# Design review: a nanobody against Dethiosulfovibrio CheW

The target is the CheW protein from Dethiosulfovibrio.

Target sequence: MGCFLKFYVGARVLALPVHEVDRIVPAVAVSPLNEPHPVVAGMINVEGEGVPLYDLRRVYREPQVEMGLDHRFILITWKDKSVALWVDGVDDVVSLSEDPVELPGSERMASMVFDDDIFALSVVSSEEIMDLAERVAR

Starting nanobody, numbered sequentially along the chain: QVQLQESGGGLVQPGGSLRLSCAASGSIFRAENRGWYRQPPGKQREWVATIIGEDYTFYADSVKGRFAISRDNAKNTVYLQMNDLKPEDTAVYYCNAQKKRRESWGQGTQVTVSS

Backbone model:
């Protein structure tokens, strides 16, 4: 049994284990990098610490948009360092009774029945997001 | 390390209210991700509510509209206001805190809803 935070990146509905989430903050001013990076949009200041901001639309190859007022940053810890994930928005936390099904190509999907509706929910871990970011950045 | 201490449990009649408190102390007192879970008799522990920061509150469907999670950062304490209690809310309630991929759990407080 696990709880997952639902969030949106373009047309994708993703779910991250809630225990991997340190904070959720509204989109704030981003300090640009000295050199462009394929997936890192810049740095943000979190309690005096510089935290890299990963643009998940670039990671998941969704069409680019300008940062909006409804966008959110999800803060996680990866390899003992804080990173921030730029997402279009967060929705709710859901509880899953069984583990997601692993599909060919390393994607994990959950099918959820909610009020007679069936929808697909792509379940990801912080490691999977960061591994994909690394591959895209090559 | 973080120590979490629940309080406020007890015996209450159906339709009644209780407020649980979860005080945190120790080295990781600023965890933004705090939650409540419960273990009903003979069942697995289940999620009840989560608060991340001040603005993000989430509830299990079974408690939406009846329970409210909140925090007081000056006291490093998280609360669970439980209203309109039902017999199925009978459980040991545990709070937790999550930061940097680590979980801390309290020892639990018993809530019993019975005539």
């Amino acid at each position: 049994m696990g709880c997952f935070l639902k969030f949106y990146v373009g047309a994708r509905v993703l779910a991250l284990p809630v225990h991997e989430v340190d904070r959720i903050v509204p989109a704030v001013a981003v300090s640009p990098l000295n050199e462009p990076h394929p997936v890192v949009a810049g740095m943000i200041n979190v309690e005096g610490e510089g935290v890299p901001l990963y643009d998940l639309r670039r990671v998941y190859r969704e069409p680019q948009v300008e940062m909006g007022l409804d966008h959110r940053f999800i803060l996680i810890t990866w390899k003992d360092k804080s990173v921030a994930l730029w997402v279009d928005g967060v929705d709710d936390v859901v509880s899953l009774s069984e583990d997601p099904v692993e599909l060919p190509g390393s994607e994990r999907m959950a099918s959820m029945v909610f009020d007679d509706d069936i929808f697909a929910l792509s379940v990801v871990s912080s490691e999977e997001i960061m591994d994909l970011a690394e591959r895209v950045a090559r | 390390q973080v120590q979490l201490q629940e309080s406020g449990g007890g015996l209450v009649q159906p339709g009644g209210s209780l407020r649980l408190s979860c005080a945190a102390s120790g080295s990781i007192f600023r965890a933004e991700n705090r939650g409540w879970y419960r273990q009903p008799p003979g069942k697995q522990r289940e999620w009840v509510a989560t608060i991340i920061g001040e603005d993000y509150t989430f509830y299990a469907d079974s408690v939406k509209g009846r329970f409210a999670i909140s925090r007081d950062n000056a006291k490093n304490t998280v609360y669970l206001q439980m209203n309109d209690l039902k017999p199925e809310d009978t459980a040991v309630y545990y709070c937790n805190a999550q930061k940097k991929r680590r979980e801390s759990w309290g020892q639990g407080t018993q809530v019993t809803v019975s005539s």

All structures and outcomes here come from computation, and none has been measured in an experiment.

## Step 1: I52->L

Binder I52, in CDR2, rests against target V21, R23 and I24. With leucine there, the modelled interface deteriorates sharply, and the starting design remains the current lead. The variant cannot be placed reliably on the target. Since the two side chains are isomers, shape probably matters in these surroundings.

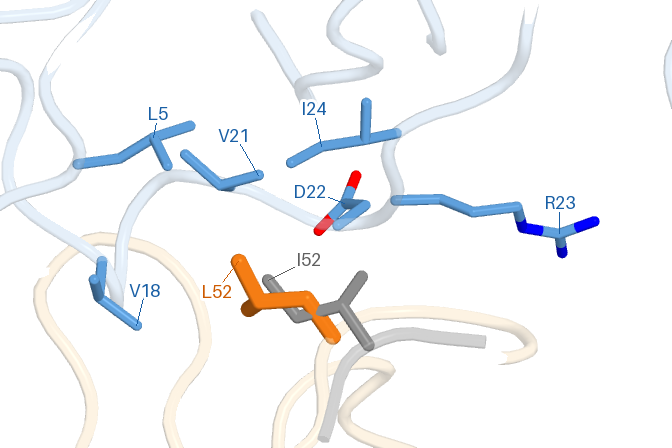
Binder I52->L, with the old side chain in gray, the new one in orange, and target residues including V21, R23 and I24 in blue. The close-ups each come from a single predicted structure, whose polar contacts are dashed; the text counts only contacts that most of the models share.

## Step 2: Y56->F, K100->R, R101->L

Binder Y56, in CDR2, touches target I24 and V90 and hydrogen-bonds to R72. In CDR3, K100 meets target T77 and has a backbone hydrogen bond to D22, while R101 forms a salt bridge with target E20. The combination scores far below the current lead.

F56 lies against target I24 and R72 without the hydrogen bond, R100 bonds to target H19 instead of D22, and L101 only grazes H19. Binder R30 gains a salt bridge to target E47, but the lost polar contacts may outweigh it.

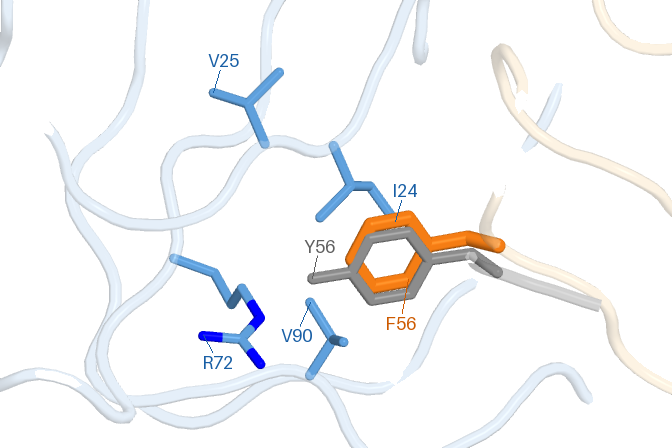
Binder Y56->F beside target I24, V25, R72 and V90.

## Step 3: R101->L

This substitution changes only the binder arginine that pairs with target E20. It is predicted to weaken binding and is dropped. Leucine finds no stable contact, so the likely cost is a salt bridge lost with nothing in return.

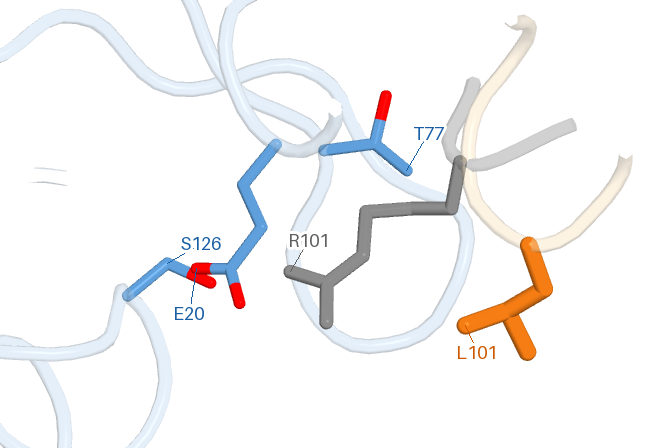
Binder R101->L with target E20, T77 and S126.

## Step 4: E103->H

Binder E103, in CDR3, makes only glancing contact with target H19. The histidine variant comes out far behind in the prediction. H103 sits more fully against H19, so the contacts do not explain the loss.

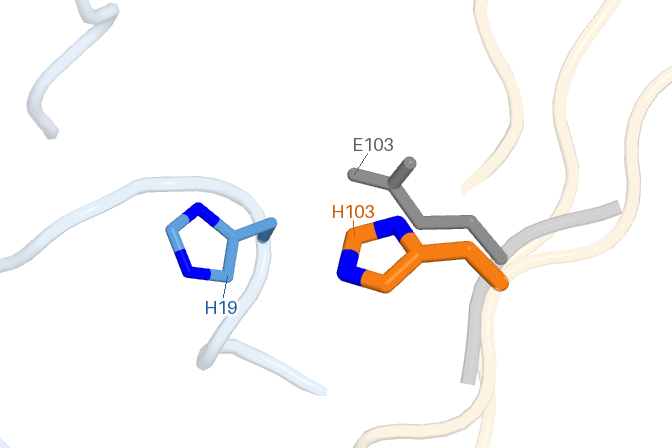
Binder E103->H next to target H19.

## Step 5: N33->V, F58->N, R101->S

Binder N33, in CDR1, hydrogen-bonds to the target backbone at V18 and V21. F58, in CDR2, covers target L5, D92 and V93, and R101 pairs with target E20. The predicted effect is strongly negative.

No dependable binding geometry emerges. The step removes side-chain hydrogen bonding, an aromatic surface and a charge at once, and any of them could be responsible.

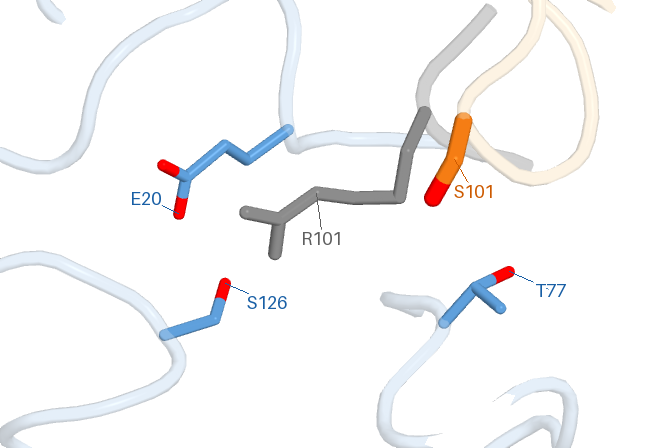
Binder R101->S, overlaid on the earlier design's pose, with target E20, T77 and S126.

## Step 6: E32->Q, N33->T, R101->N

Binder E32 touches target R23 and lies near the like-charged E47. N33 bonds to the backbone of target V18 and V21, and R101 to target E20. The variant scores below the current lead.

T33 keeps both backbone bonds, but Q32 has no consistent partner and N101 only brushes target H19. The nanobody shifts, with K100 trading target D22 for H19 and K99 bonding to target T77. Any relief of charge repulsion apparently fails to cover the losses.

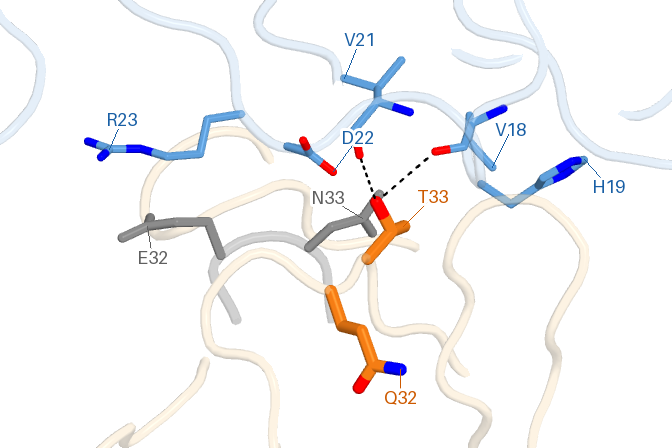
Binder N33->T and E32->Q with target V18, H19, V21, D22 and R23.

## Step 7: Y56->F, K99->A, R101->Q

Binder Y56 contacts target I24, V90 and R72, K99 skims target D22, and R101 pairs with target E20. The prediction is essentially unchanged, so the current lead stays.

F56 keeps all three neighbours without the hydrogen bond, and A99 remains peripheral. Q101 bonds to the backbone of target T77, which may offset the missing salt bridge.

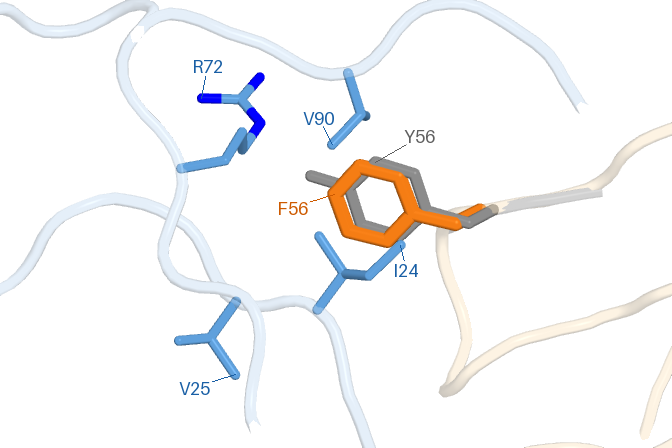
Binder Y56->F among target I24, V25, R72 and V90.

## Step 8: Y56->F

Here the binder loses only the hydroxyl that bonds to target R72. The modelled interface deteriorates. The ring still contacts target I24, R72 and V90, while binder K100 loses touch with target T77. The hydrogen bond seems to matter when nothing replaces it.

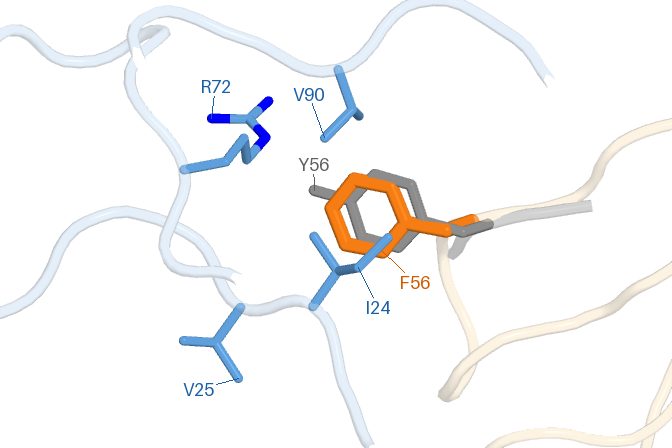
Binder Y56->F with target I24, V25, R72 and V90.

## Step 9: I52->L, Y56->F, K100->G

Binder I52 sits on target V21, R23 and I24, Y56 on target I24, V90 and R72, and K100 on target D22 and T77. Together the substitutions are predicted to strengthen binding, and all three enter the current lead.

L52 keeps its neighbours and adds a backbone-to-backbone hydrogen bond with target I24, as binder N33 does with target D22. F56 now reaches target V25 and P26, F58 gains target I24, and G100 retains the D22 bond.

I52->L and Y56->F each score worse alone, so context matters. Glycine's flexibility may let the loops settle against the target strand, but K100->G is not isolated and cannot take the credit.

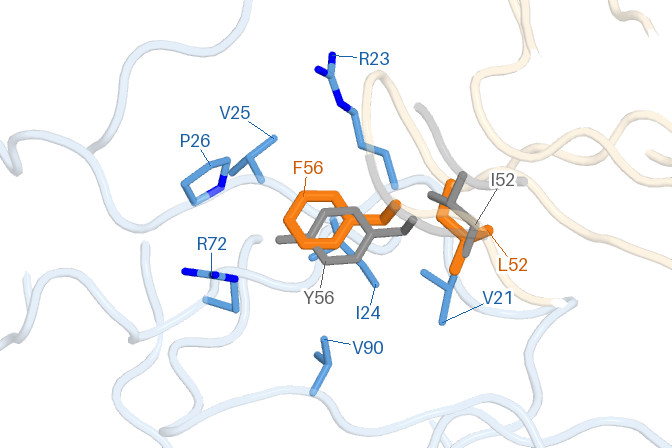
Binder I52->L and Y56->F with target V21, R23 to P26, R72 and V90.

## Step 10: Q98->N

Binder Q98, in CDR3, leans on target H19. Asparagine comes out ahead in the prediction and joins the current lead.

N98 keeps the H19 contact. Relative to the previous lead, binder R101 regains its salt bridge with target E20 and adds a hydrogen bond to S126. The shorter amide may let CDR3 sit more favorably.

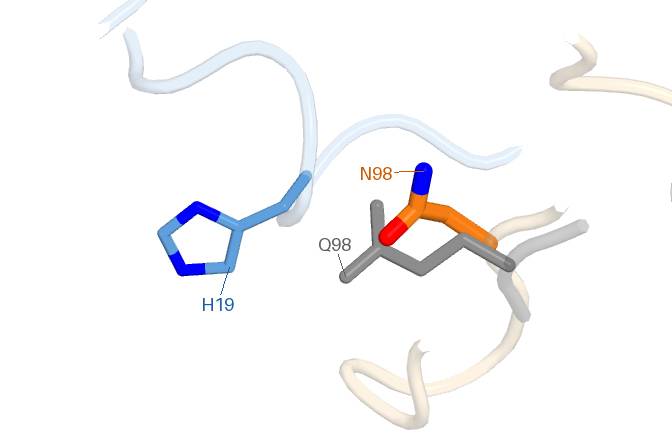
Binder Q98->N beside target H19.

## Step 11: K99->L, G100->R, R101->L

Binder K99 lightly touches target D22, G100 bonds to D22 through its backbone, and R101 engages target E20 and S126. The variant scores about level with the current lead and is not kept.

L99 stays marginal. R100 keeps the D22 bond, contacts target T77 and bonds to the backbone of D80, while binder Y37 meets target C3. L101 touches target E20 but makes no polar bonds. Gains and losses may cancel, or each may be small.

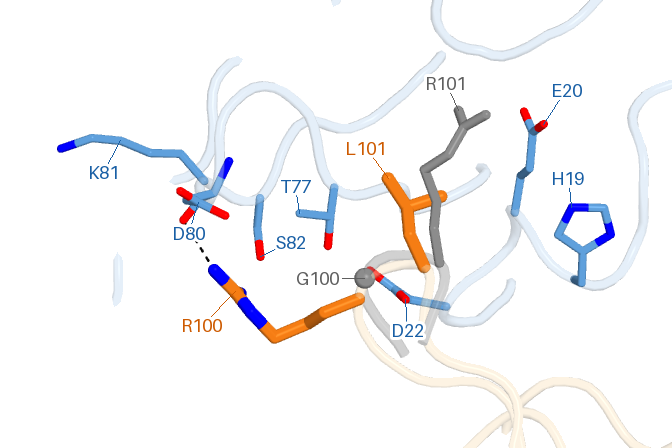
Binder R101->L and G100->R with target residues including E20, D22, T77 and D80.

## Step 12: E32->N, N33->L, G53->Y

Binder E32 contacts target R23, N33 bonds to the backbone of target V18, V21 and D22, and G53 just reaches target R23 and I24. The step is predicted to weaken binding greatly.

The complex cannot be modelled with confidence. Leucine lacks asparagine's hydrogen-bonding amide and tyrosine may crowd the target strand, but the three effects cannot be separated.

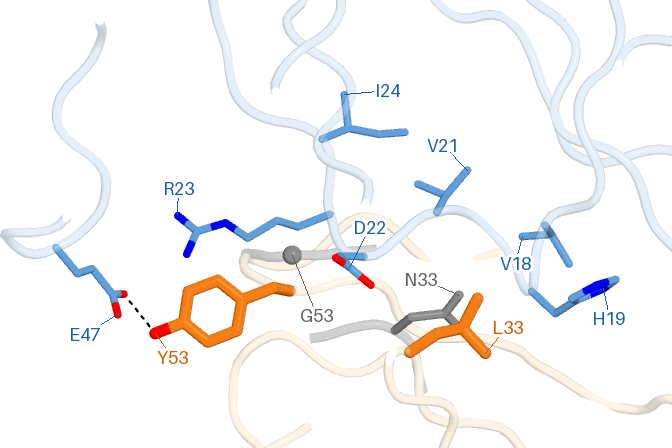
Binder N33->L and G53->Y with target residues including V18, V21, D22, R23 and I24.

## Step 13: R101->L

In the current lead, binder R101 pairs with target E20 and bonds to S126. The predicted effect of leucine is neutral, and arginine stays. Unlike in step 3, L101 holds contact with E20, which may explain why the substitution is now tolerated.

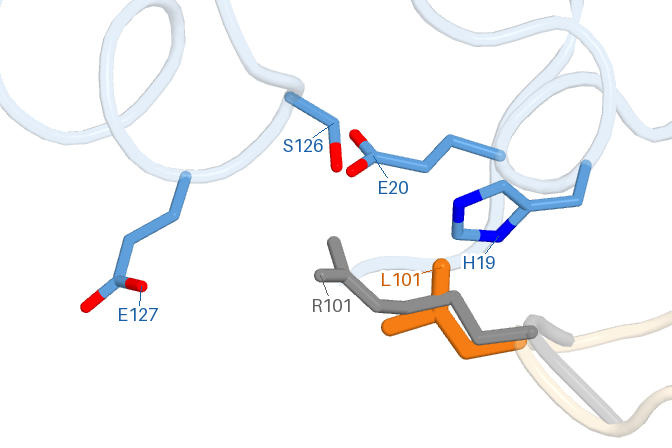
Binder R101->L with target H19, E20, S126 and E127.

## Step 14: G100->R

Binder G100 contributes a backbone hydrogen bond to target D22. Arginine leaves the modelled interface about as good as before and is not adopted. It keeps that bond and reaches target T77 and the D80 backbone, additions that seem to be worth little.

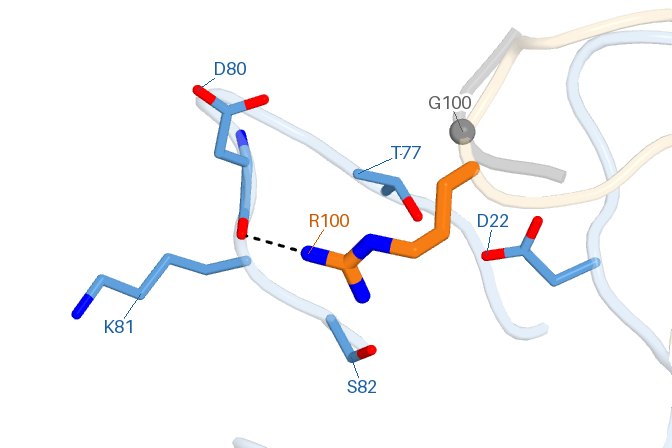
Binder G100->R with target D22, T77, D80, K81 and S82.

## Step 15: F58->M

Binder F58 lies across target I24, D92 and V93. Methionine scores far below the current lead. No trustworthy pose results, suggesting that a flexible hydrophobic chain cannot stand in for the flat ring.

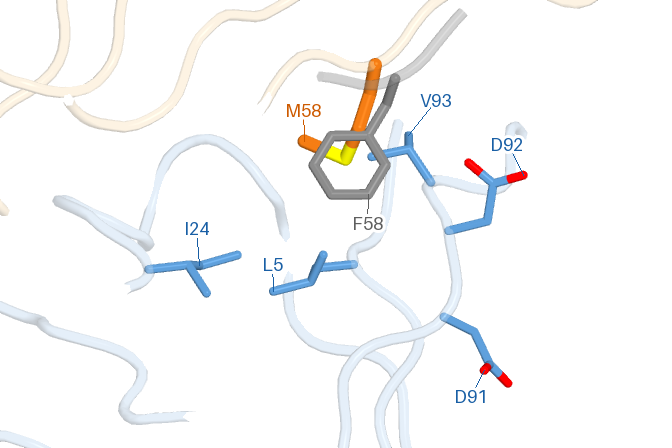
Binder F58->M with target L5, I24, D91, D92 and V93.

## The final design and what the predictions favor

The best design comes from step 10. It carries I52->L, Y56->F, Q98->N and K100->G, scores far above the start, and has a confidently predicted interface.

Final sequence: QVQLQESGGGLVQPGGSLRLSCAASGSIFRAENRGWYRQPPGKQREWVATILGEDFTFYADSVKGRFAISRDNAKNTVYLQMNDLKPEDTAVYYCNANKGRRESWGQGTQVTVSS

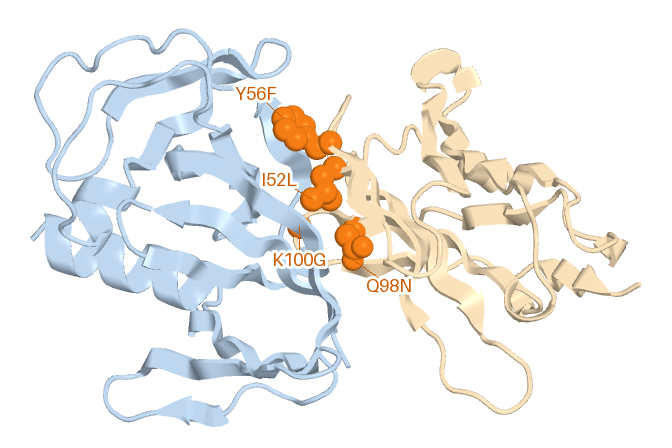
The final complex, with the target in pale blue, the binder in pale orange and the side chains that differ from the start as orange spheres.

The predictions favor hydrophobic cover for the target's strands. Binder L52, F56 and F58 surround target I24, while framework W47 covers target C3 and V93 and framework K64 pairs with target D92. Position 58 appears to need its ring, and L52 and F56 bring a gain only when introduced together with G100, although arginine is later tolerated at 100.

They also favor a small polar side chain at binder 33, bonding to the backbone of target V18 and V21, along with N98 against target H19 and a backbone bond from binder 100 to target D22. In the final design, binder positions 99 to 101 tolerate other side chains, even at the cost of the salt bridge to target E20.

The substitutions to avoid, by these predictions, are E103->H, F58->M, and I52->L or Y56->F made alone. Hydrophobic residues at binder 33 are also suspect, though they appear only alongside other changes.